Researcher: The target is the DNA mismatch repair protein MutS from an unclassified Candidatus Omnitrophota bacterium, perhaps just one domain of it. MutS proteins recognize mispaired bases in DNA.

Target sequence: MNLKLDLHDIYSEGKQLEKALVDILSQAESKKAKMVEIIPGKGSGQLKKYVLRFLEKNYKGKYHRIEKDDKNWGRIFVHYRW

The binder is a 71-residue minibinder.

Starting design: SNAKKILDEIEEAVDEAEAQEGETEEEAEKDDEMTEKVFHIMMSDDEDEEIQAKAESLIDRLMDRRAKRKS

Predicted starting complex, target first:
């Protein structure tokens, strides 16, 4: 199964962003998701950079690989192997 | 805007925090407050490139500090 997190509406506080990421990644582990799609939205790419840093610093070794889609607003795909 | 001044003040606070030994609940709360301020500036997307680069650097340092507290 695949999960999706749309971050277009989550710009107000970093705590809201972190909670959303923790929640979706916790669901991915619980449900044995094959992939999580994170959609940072249009902008300067700062939100995308923040998400990538968050994954590297807090979830390193918890996923198989990160795929970045340059064609679709720089979407981030977190791939799992269970 | 005062983004440059805010980031300069946060940089000094982070420098002092990195020099300190040990972690307290009060220190973690201060880090979280600084993180929110830097995050807001970083996401505003209306600051020049130099200010954005400093915000990016500080957020990276604050994330490192948070990750170390969890380990």
């Amino acid at each position: 199964m695949n999960l999706k997190l749309d971050l277009h509406d989550i710009y107000s506080e970093g705590k809201q962003l972190e909670k959303a990421l923790v929640d979706i990644l916790s669901q991915a582990e619980s449900k044995k998701a094959k992939m999580v799609e994170i959609i940072p939205g249009k902008g300067s790419g700062q939100l995308k950079k923040y998400v990538l840093r968050f994954l590297e610093k807090n979830y390193k070794g918890k996923y198989h690989r990160i795929e970045k889609d340059d064609k679709n607003w720089g979407r981030i795909f977190v791939h799992y192997r269970w | 805007s005062n983004a440059k001044k805010i980031l300069d003040e946060i940089e000094e606070a982070v420098d002092e925090a990195e020099a300190q030994e040990g972690e307290t609940e009060e220190e973690a709360e201060k880090d979280d407050e600084m993180t929110e301020k830097v995050f807001h500036i970083m996401m505003s997307d209306d600051e020049d490139e130099e200010i954005q680069a400093k915000a990016e650097s500080l957020i990276d340092r604050l994330m490192d500090r948070r990750a170390k507290r969890k380990s």

How does it sit?

Modeller: Its second and third helices make most of the contacts. On helix 2, binder Glu36 hydrogen-bonds to the backbone of target Gly14 and Lys15, Phe39 packs against target Glu13, Gly14, Leu17 and Tyr50, and Met42 and Met43 lie on target Gln46. On helix 3, Ile59 and Met63 cover target Tyr50, while Glu56, Asp60 and Asp64 pair with target Lys49, Arg53 and Lys57. Arg66 and Lys70 pair with target Glu18. All of this, structures and binding effects alike, is computed rather than measured, so whether any design really binds is unknown.

Researcher: The first candidate is T35L, on helix 2. Classify its effect on binding: increased, decreased or unchanged?

Modeller: Thr35 has no steady contact with the target. Predicted effect: increased, so T35L joins the current lead. Leu35 only grazes target Glu18 and Tyr50, while Phe39 gains target Leu47. A greasier side chain beside Tyr50 may help, though some neighbouring contacts are lost, including Glu56's salt bridge with target Arg53.

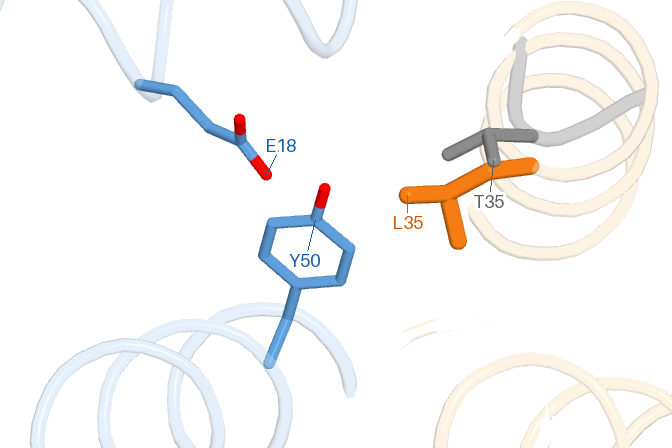
Close-up of T35L, old side chain gray and new one orange, with target Glu18 and Tyr50 in blue. Only one of the repeated predictions is pictured each time, with dashes for its possible hydrogen bonds; the description keeps to bonds found in a majority of the models.

Researcher: Next is F39L, mid-helix 2. What would you expect it to do to the strength of binding?

Modeller: Phe39 packs on target Glu13, Gly14, Leu17, Leu47 and Tyr50. The replacement probably weakens binding, and by a lot, so the current lead stays. The model finds no dependable placement for the variant. Leucine is still greasy but smaller and not aromatic, so it probably fills this pocket less well.

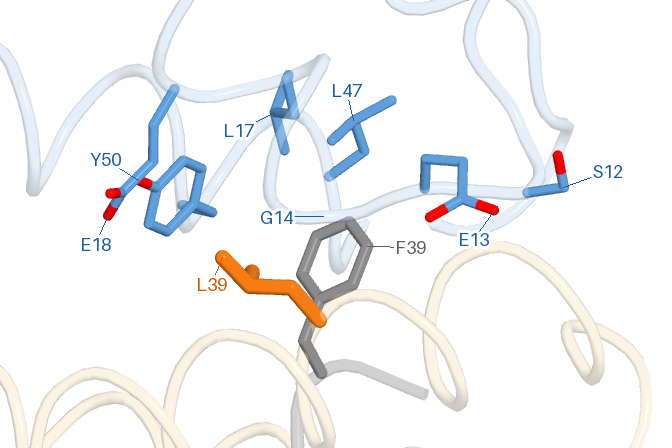
Close-up of F39L with target Ser12, Glu13, Gly14, Leu17, Glu18, Leu47 and Tyr50.

Researcher: If we swap in E36N/H40N, both on helix 2, does the binder hold on any differently?

Modeller: Glu36 packs on target Glu13, despite the like charges, and hydrogen-bonds to the backbone of target Gly14 and Lys15. His40 hydrogen-bonds to the backbone of target Ser12. The prediction is that the pair loses hold, and the current lead is kept. Asn36 keeps its backbone hydrogen bonds but not the packing on Glu13, and Asn40 merely brushes target Ser12, Glu13 and Gly14. Asparagine is shorter than glutamate, which may explain the lost packing, but the two replacements can't be separated.

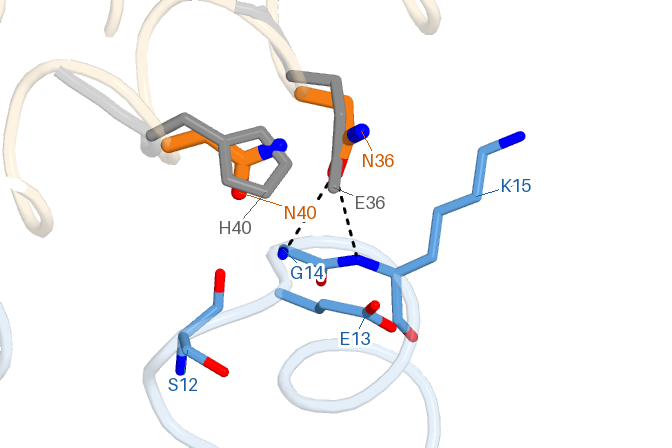
Close-up of E36N/H40N with target Ser12, Glu13, Gly14 and Lys15.

Researcher: True or false: D60E/R66S, on helix 3, binds less tightly than the current lead?

Modeller: Asp60 packs on and pairs with target Arg53, and Arg66 forms a salt bridge with target Glu18. True, by prediction, and the drop is large; the lead doesn't change. No reliable pose emerges. Serine carries no charge to answer Glu18, a likely part of the loss, whereas D60E keeps its charge and its share is unknown.

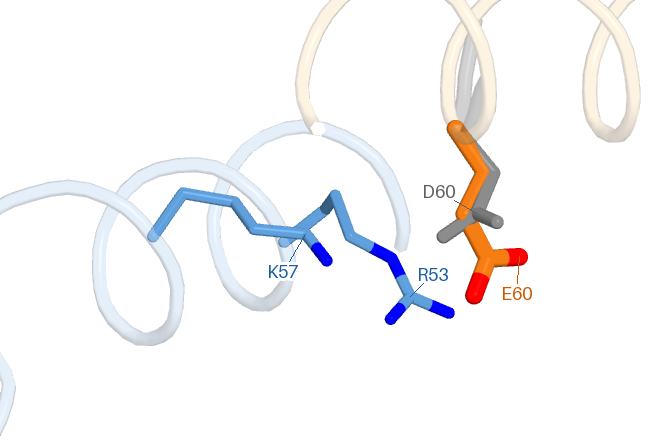
D60E laid onto the earlier design's pose, with target Arg53 and Lys57.

Researcher: If the binder carried A67L, late in helix 3, would binding get stronger?

Modeller: Ala67 makes only slight contact with target Lys57. No, it is predicted to weaken greatly, so Ala67 stays. Leu67 does pack on target Asn58, but Phe39 loses target Leu47. Perhaps the bulkier side chain disturbs the fit; the contacts alone don't account for so large a drop.

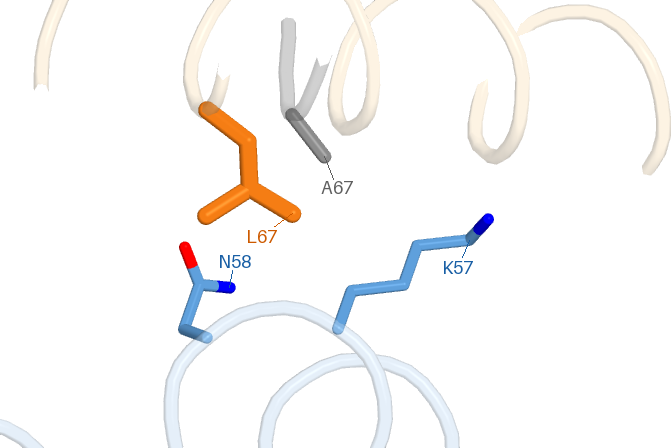
Close-up of A67L with target Lys57 and Asn58.

Researcher: Classify E36R/M63Q, one replacement on each contacting helix.

Modeller: Glu36 has the contacts described earlier, to target Glu13, Gly14 and Lys15. Met63 packs on target Tyr50, Arg53, Phe54 and Lys57. Predicted effect: decreased, strongly, and the pair is set aside. The interface can't be placed with confidence. Glutamine is more polar than methionine and probably suits the surface of Tyr50 and Phe54 less well, but E36R may contribute just as much.

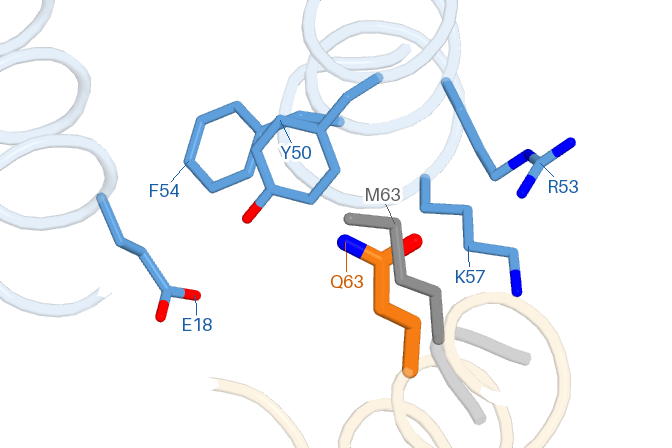
Close-up of M63Q with target Glu18, Tyr50, Arg53, Phe54 and Lys57.

Researcher: What would you expect M43F, near the end of helix 2, to do to binding?

Modeller: Met43 packs on target Ile10 and Leu47. Phenylalanine probably weakens binding, again by a wide margin, and Met43 remains in the lead. The modelled complex is too uncertain to read contacts from. The rigid ring may not fit where flexible methionine does.

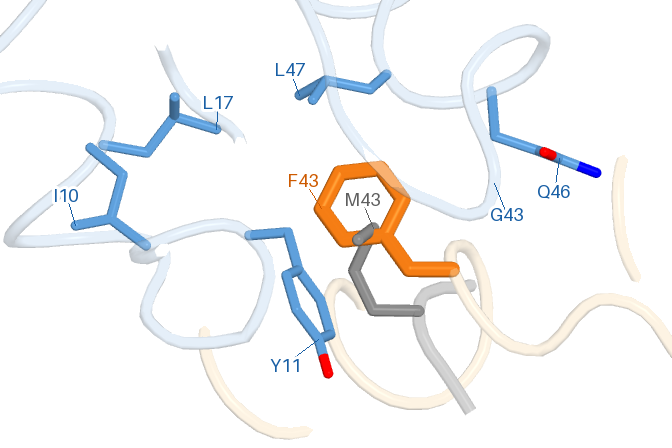
Close-up of M43F with target Ile10, Tyr11, Leu17, Gly43, Gln46 and Leu47.

Researcher: Does the binder hold on differently with I59V/K70G, both on helix 3?

Modeller: Ile59 packs on target Tyr50; Lys70 just grazes target Asn58. Yes, it is predicted to lose much of its hold, so neither replacement is carried forward. Val59 still packs on Tyr50, but Phe39 loses target Leu47 and Tyr50, and Met42 loses target Gln46. Glu56 regains target Arg53, evidently without compensating. Valine's smaller size may loosen the packing, though glycine at 70 could matter too.

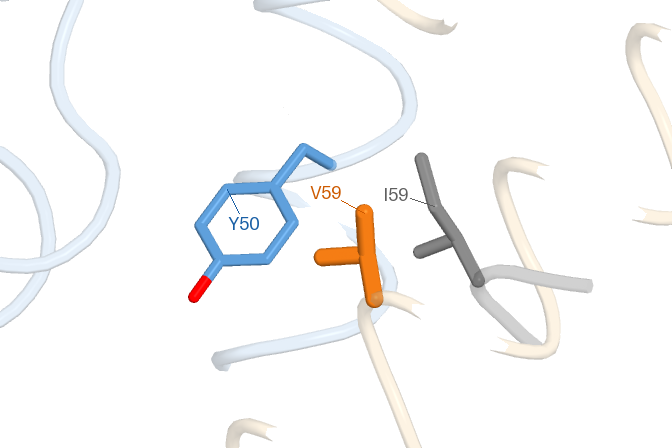
Close-up of I59V with target Tyr50.

Researcher: True or false: A13G/R66K binds less tightly than the current lead?

Modeller: Ala13, on helix 1, has no steady target contact, and Arg66 pairs with target Glu18. False; predicted binding is roughly equal, and the lead stays as it was. Lys66 keeps the salt bridge with Glu18, and Ala67 now packs on target Lys57. Keeping the positive charge at 66 is probably why little changes.

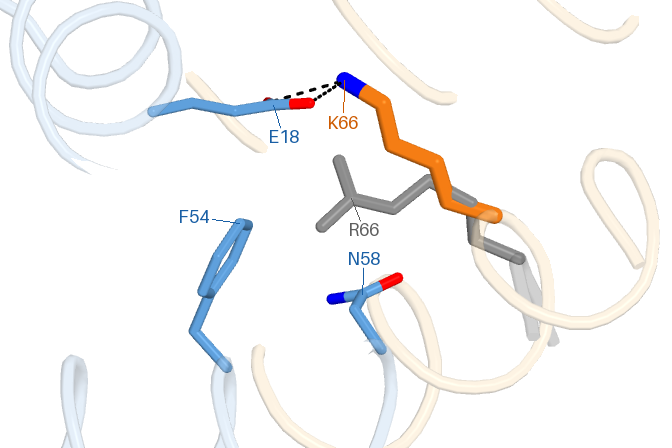
Close-up of R66K with target Glu18, Phe54 and Asn58.

Researcher: If the binder carried M42I/E56Q, would it bind more strongly?

Modeller: Met42 packs on target Gln46 and Tyr50, and Glu56 forms a salt bridge with target Lys49. No, the prediction is much weaker binding, and the lead is unchanged. The model can't settle how the variant docks. Glutamine has no charge to pair with Lys49, which may contribute; M42I isn't tested alone.

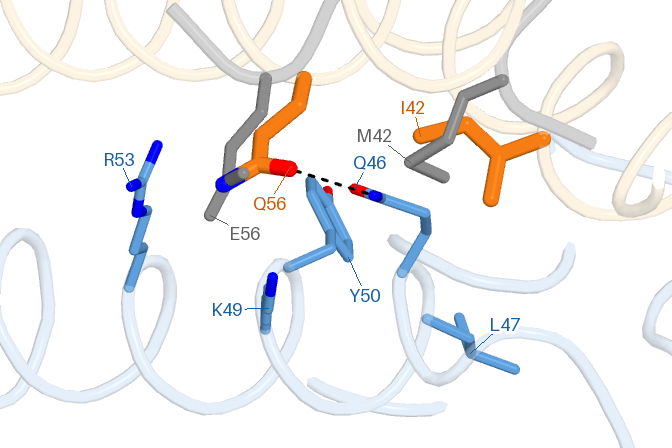
Close-up of M42I/E56Q with target Gln46, Leu47, Lys49, Tyr50 and Arg53.

Researcher: Classify F39N/D64W.

Modeller: Phe39 has its five packing partners, target Glu13, Gly14, Leu17, Leu47 and Tyr50. Asp64 packs on and pairs with target Lys57. Predicted effect: decreased, by a large amount, and the pair is dropped. Again the pose is unreliable. Asparagine is small and polar where an aromatic ring was packed, and tryptophan can't replace Asp64's charge; either could be responsible.

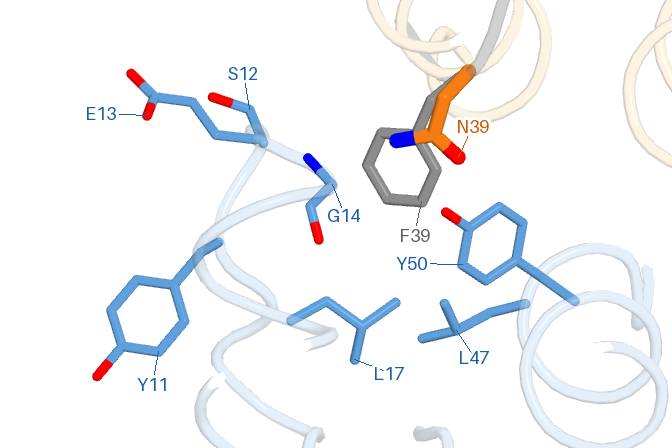
F39N laid onto the earlier design's pose, with target Tyr11, Ser12, Glu13, Gly14, Leu17, Leu47 and Tyr50.

Researcher: And F39M/M43L? Both stay hydrophobic.

Modeller: Phe39 makes those same contacts, and Met43 packs on target Ile10 and Leu47. The pair probably weakens binding, substantially, so the lead keeps both original residues. No clear docking arrangement appears. As with F39L, greasiness without the aromatic ring may not be enough at 39, but M43L clouds the comparison.

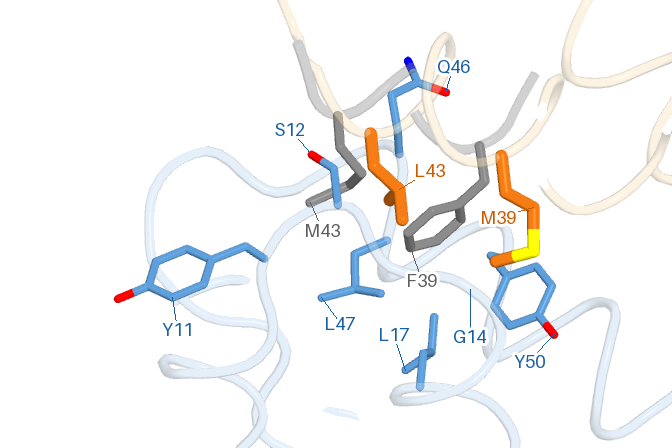
Close-up of F39M/M43L with target Tyr11, Ser12, Gly14, Leu17, Gln46, Leu47 and Tyr50.

Researcher: If we swap in E36K/R66H, does the grip change?

Modeller: Glu36 packs on target Glu13 and hydrogen-bonds to the backbone of target Gly14 and Lys15; Arg66 pairs with target Glu18. Yes, it is predicted to lose hold badly, and the lead stands. The new contacts can't be assigned. Lysine could in principle attract Glu13, so removing the like charge doesn't rescue this pair. Histidine is often uncharged, which may weaken the pairing with Glu18.

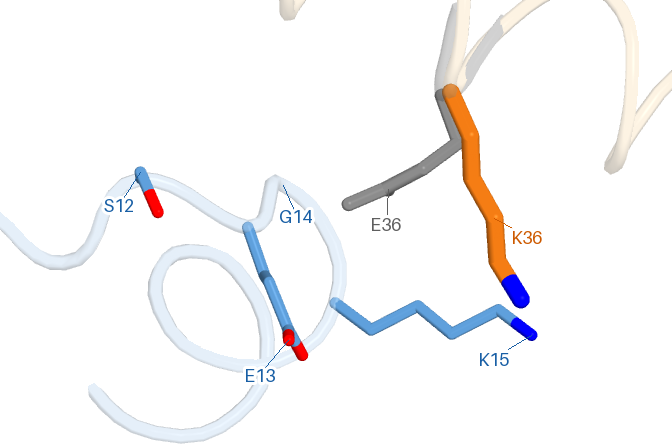
E36K laid onto the earlier design's pose, with target Ser12, Glu13, Gly14 and Lys15.

Researcher: True or false: M43F/E56I binds less tightly than the current lead?

Modeller: Met43 packs on target Ile10 and Leu47, and Glu56 pairs with target Lys49. True, and much less tightly by prediction; the lead is retained. The variant has no trustworthy pose. M43F alone already had a large predicted cost, so E56I's share is unclear, though isoleucine can't form a salt bridge with Lys49.

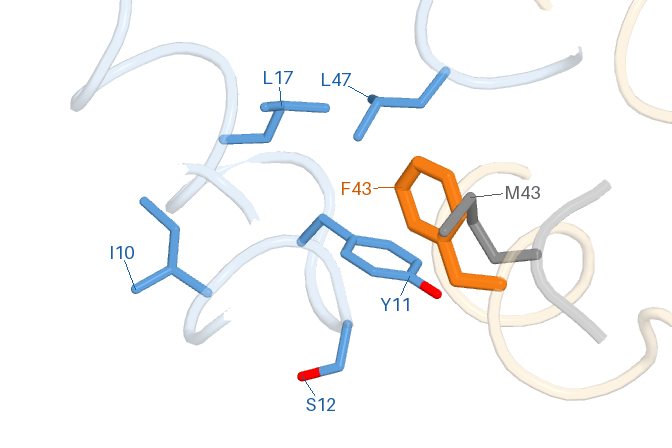
Close-up of M43F with target Ile10, Tyr11, Ser12, Leu17 and Leu47.

Researcher: If the binder carried D48N/I59L, would its binding get stronger?

Modeller: Asp48, in the loop between the helices, has no steady target contact; Ile59 packs on target Tyr50. Yes, it is predicted to get stronger, and both replacements enter the current lead. Asn48 still touches nothing steadily, while Leu59 packs on target Tyr50 and Arg53. Leucine's different branching may suit this surface better, but D48N could also contribute. Elsewhere, contacts are both gained and lost.

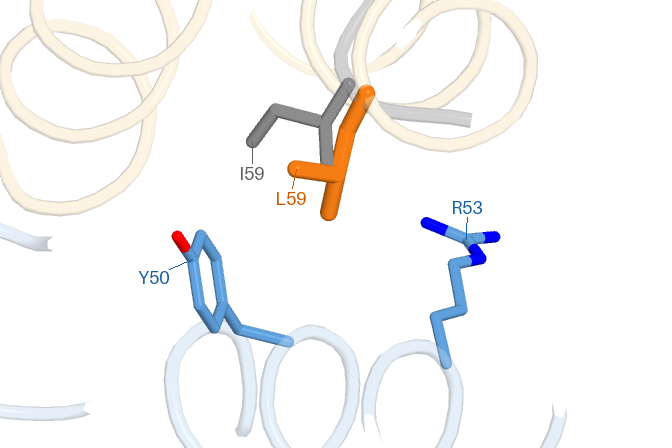
Close-up of I59L with target Tyr50 and Arg53.

Researcher: Classify M42Y/A67M against that new lead.

Modeller: Met42 now barely meets target Gln46, and Ala67 barely meets target Lys57. Predicted effect: decreased, so the lead is kept. Yet both new side chains gain contacts: Tyr42 packs on target Gln46 and Tyr50 and hydrogen-bonds to Gln46's backbone, and Met67 packs on target Glu18, Val22, Phe54 and Asn58. The binder shifts, however, and Phe39 loses Tyr50. The added bulk may force that shift, at the expense of established packing.

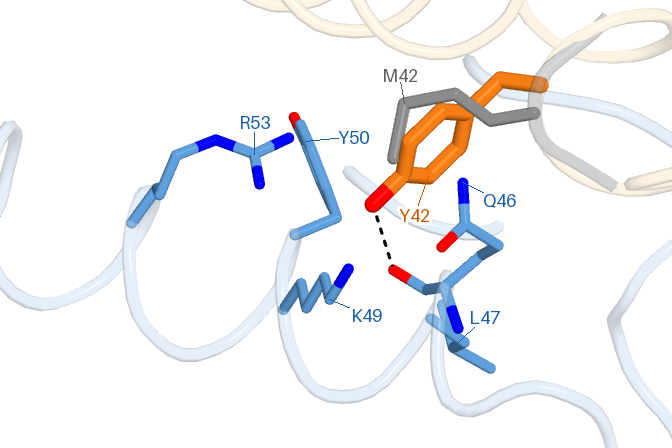
Close-up of M42Y with target Gln46, Leu47, Lys49, Tyr50 and Arg53.

Researcher: What would you expect from D46E/K70N, one in the loop and one near the binder's end?

Modeller: Neither Asp46 nor Lys70 has a steady target contact in the current lead. The pair probably strengthens binding, and it is carried forward. Glu46 and Asn70 don't touch the target steadily either; the one noted gain is Asp60 packing on target Arg53. The contacts offer little explanation, and the credit can't be divided.

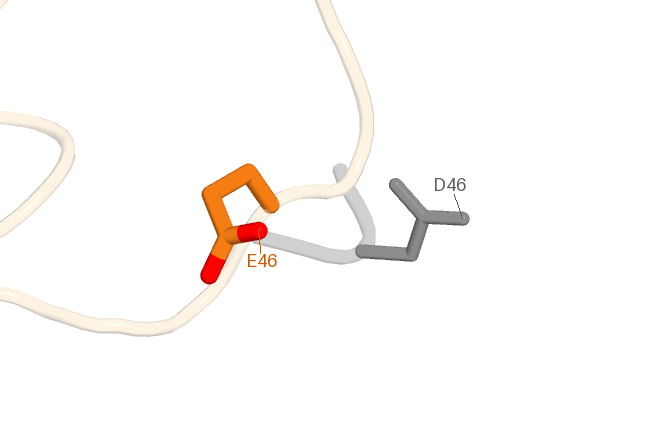
Close-up of D46E, with no target residue close enough to be drawn.

Researcher: Does M63L, on helix 3, change the hold?

Modeller: Met63 packs on target Tyr50, Arg53, Phe54 and Lys57. Yes, a large loss of hold is predicted, and Met63 stays. Leu63 keeps Arg53, Phe54 and Lys57 but loses Tyr50. Phe39 gains target Leu17, but Leu59 loses Arg53. Leucine is shorter than methionine, which may be why Tyr50 is no longer covered.

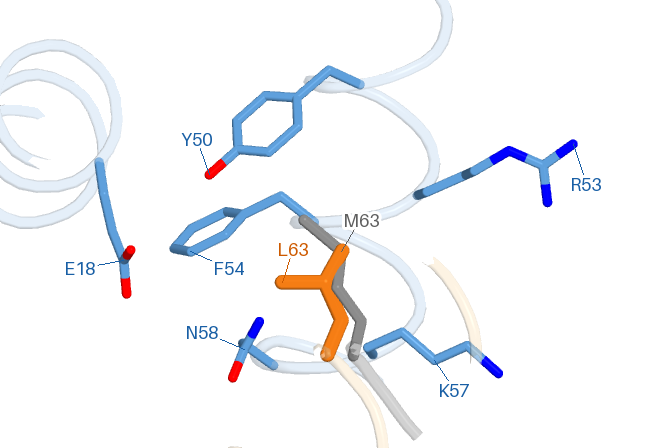
Close-up of M63L with target Glu18, Tyr50, Arg53, Phe54, Lys57 and Asn58.

Researcher: So which design finishes best?

Modeller: The one carrying T35L, D48N/I59L and D46E/K70N. It is predicted to bind far better than the starting design, with a confidently modelled interface.

Final design: SNAKKILDEIEEAVDEAEAQEGETEEEAEKDDEMLEKVFHIMMSDEENEEIQAKAESLLDRLMDRRAKRNS

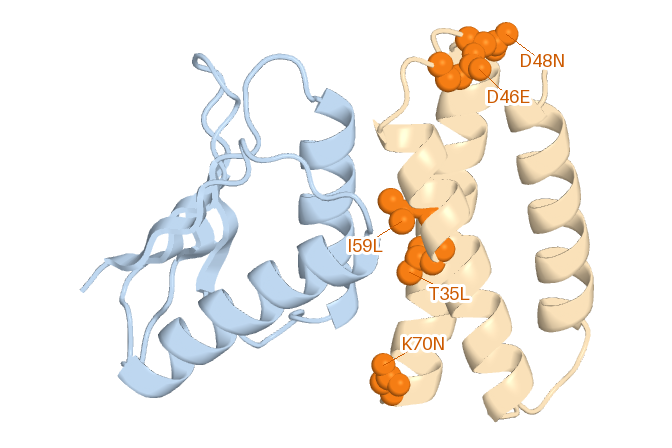
The whole final complex, target pale blue and binder pale orange, with side chains that differ from the start as orange spheres.

Researcher: What does this target want from a binder?

Modeller: The predictions favor a greasy centre ringed by matched charges. Target Tyr50 is the hub. Phe39 should stay aromatic: leucine alone fails badly, and the methionine and asparagine pairs agree. Met63 and Met43 look best left as methionine, since M63L and M43F each carry a large predicted cost alone. Leucine at 59 is favored, with the caveat that it arrived with D48N.

Around that centre, the target's Lys49, Arg53 and Lys57 call for acids, supplied by Glu56, Asp60 and Asp64. Target Glu18 calls for a positive charge at 66, where lysine serves about as well as arginine. Glu36 is worth keeping for its hydrogen bonds to the backbone of Gly14 and Lys15, even beside Glu13. The evidence on these charged positions comes from paired replacements, so it is suggestive only.

What to avoid is bulk at 67: leucine alone is costly, and methionine, paired with M42Y, also loses ground. More contacts don't guarantee a better prediction. Small changes away from the main contacts can still help, as T35L does alone.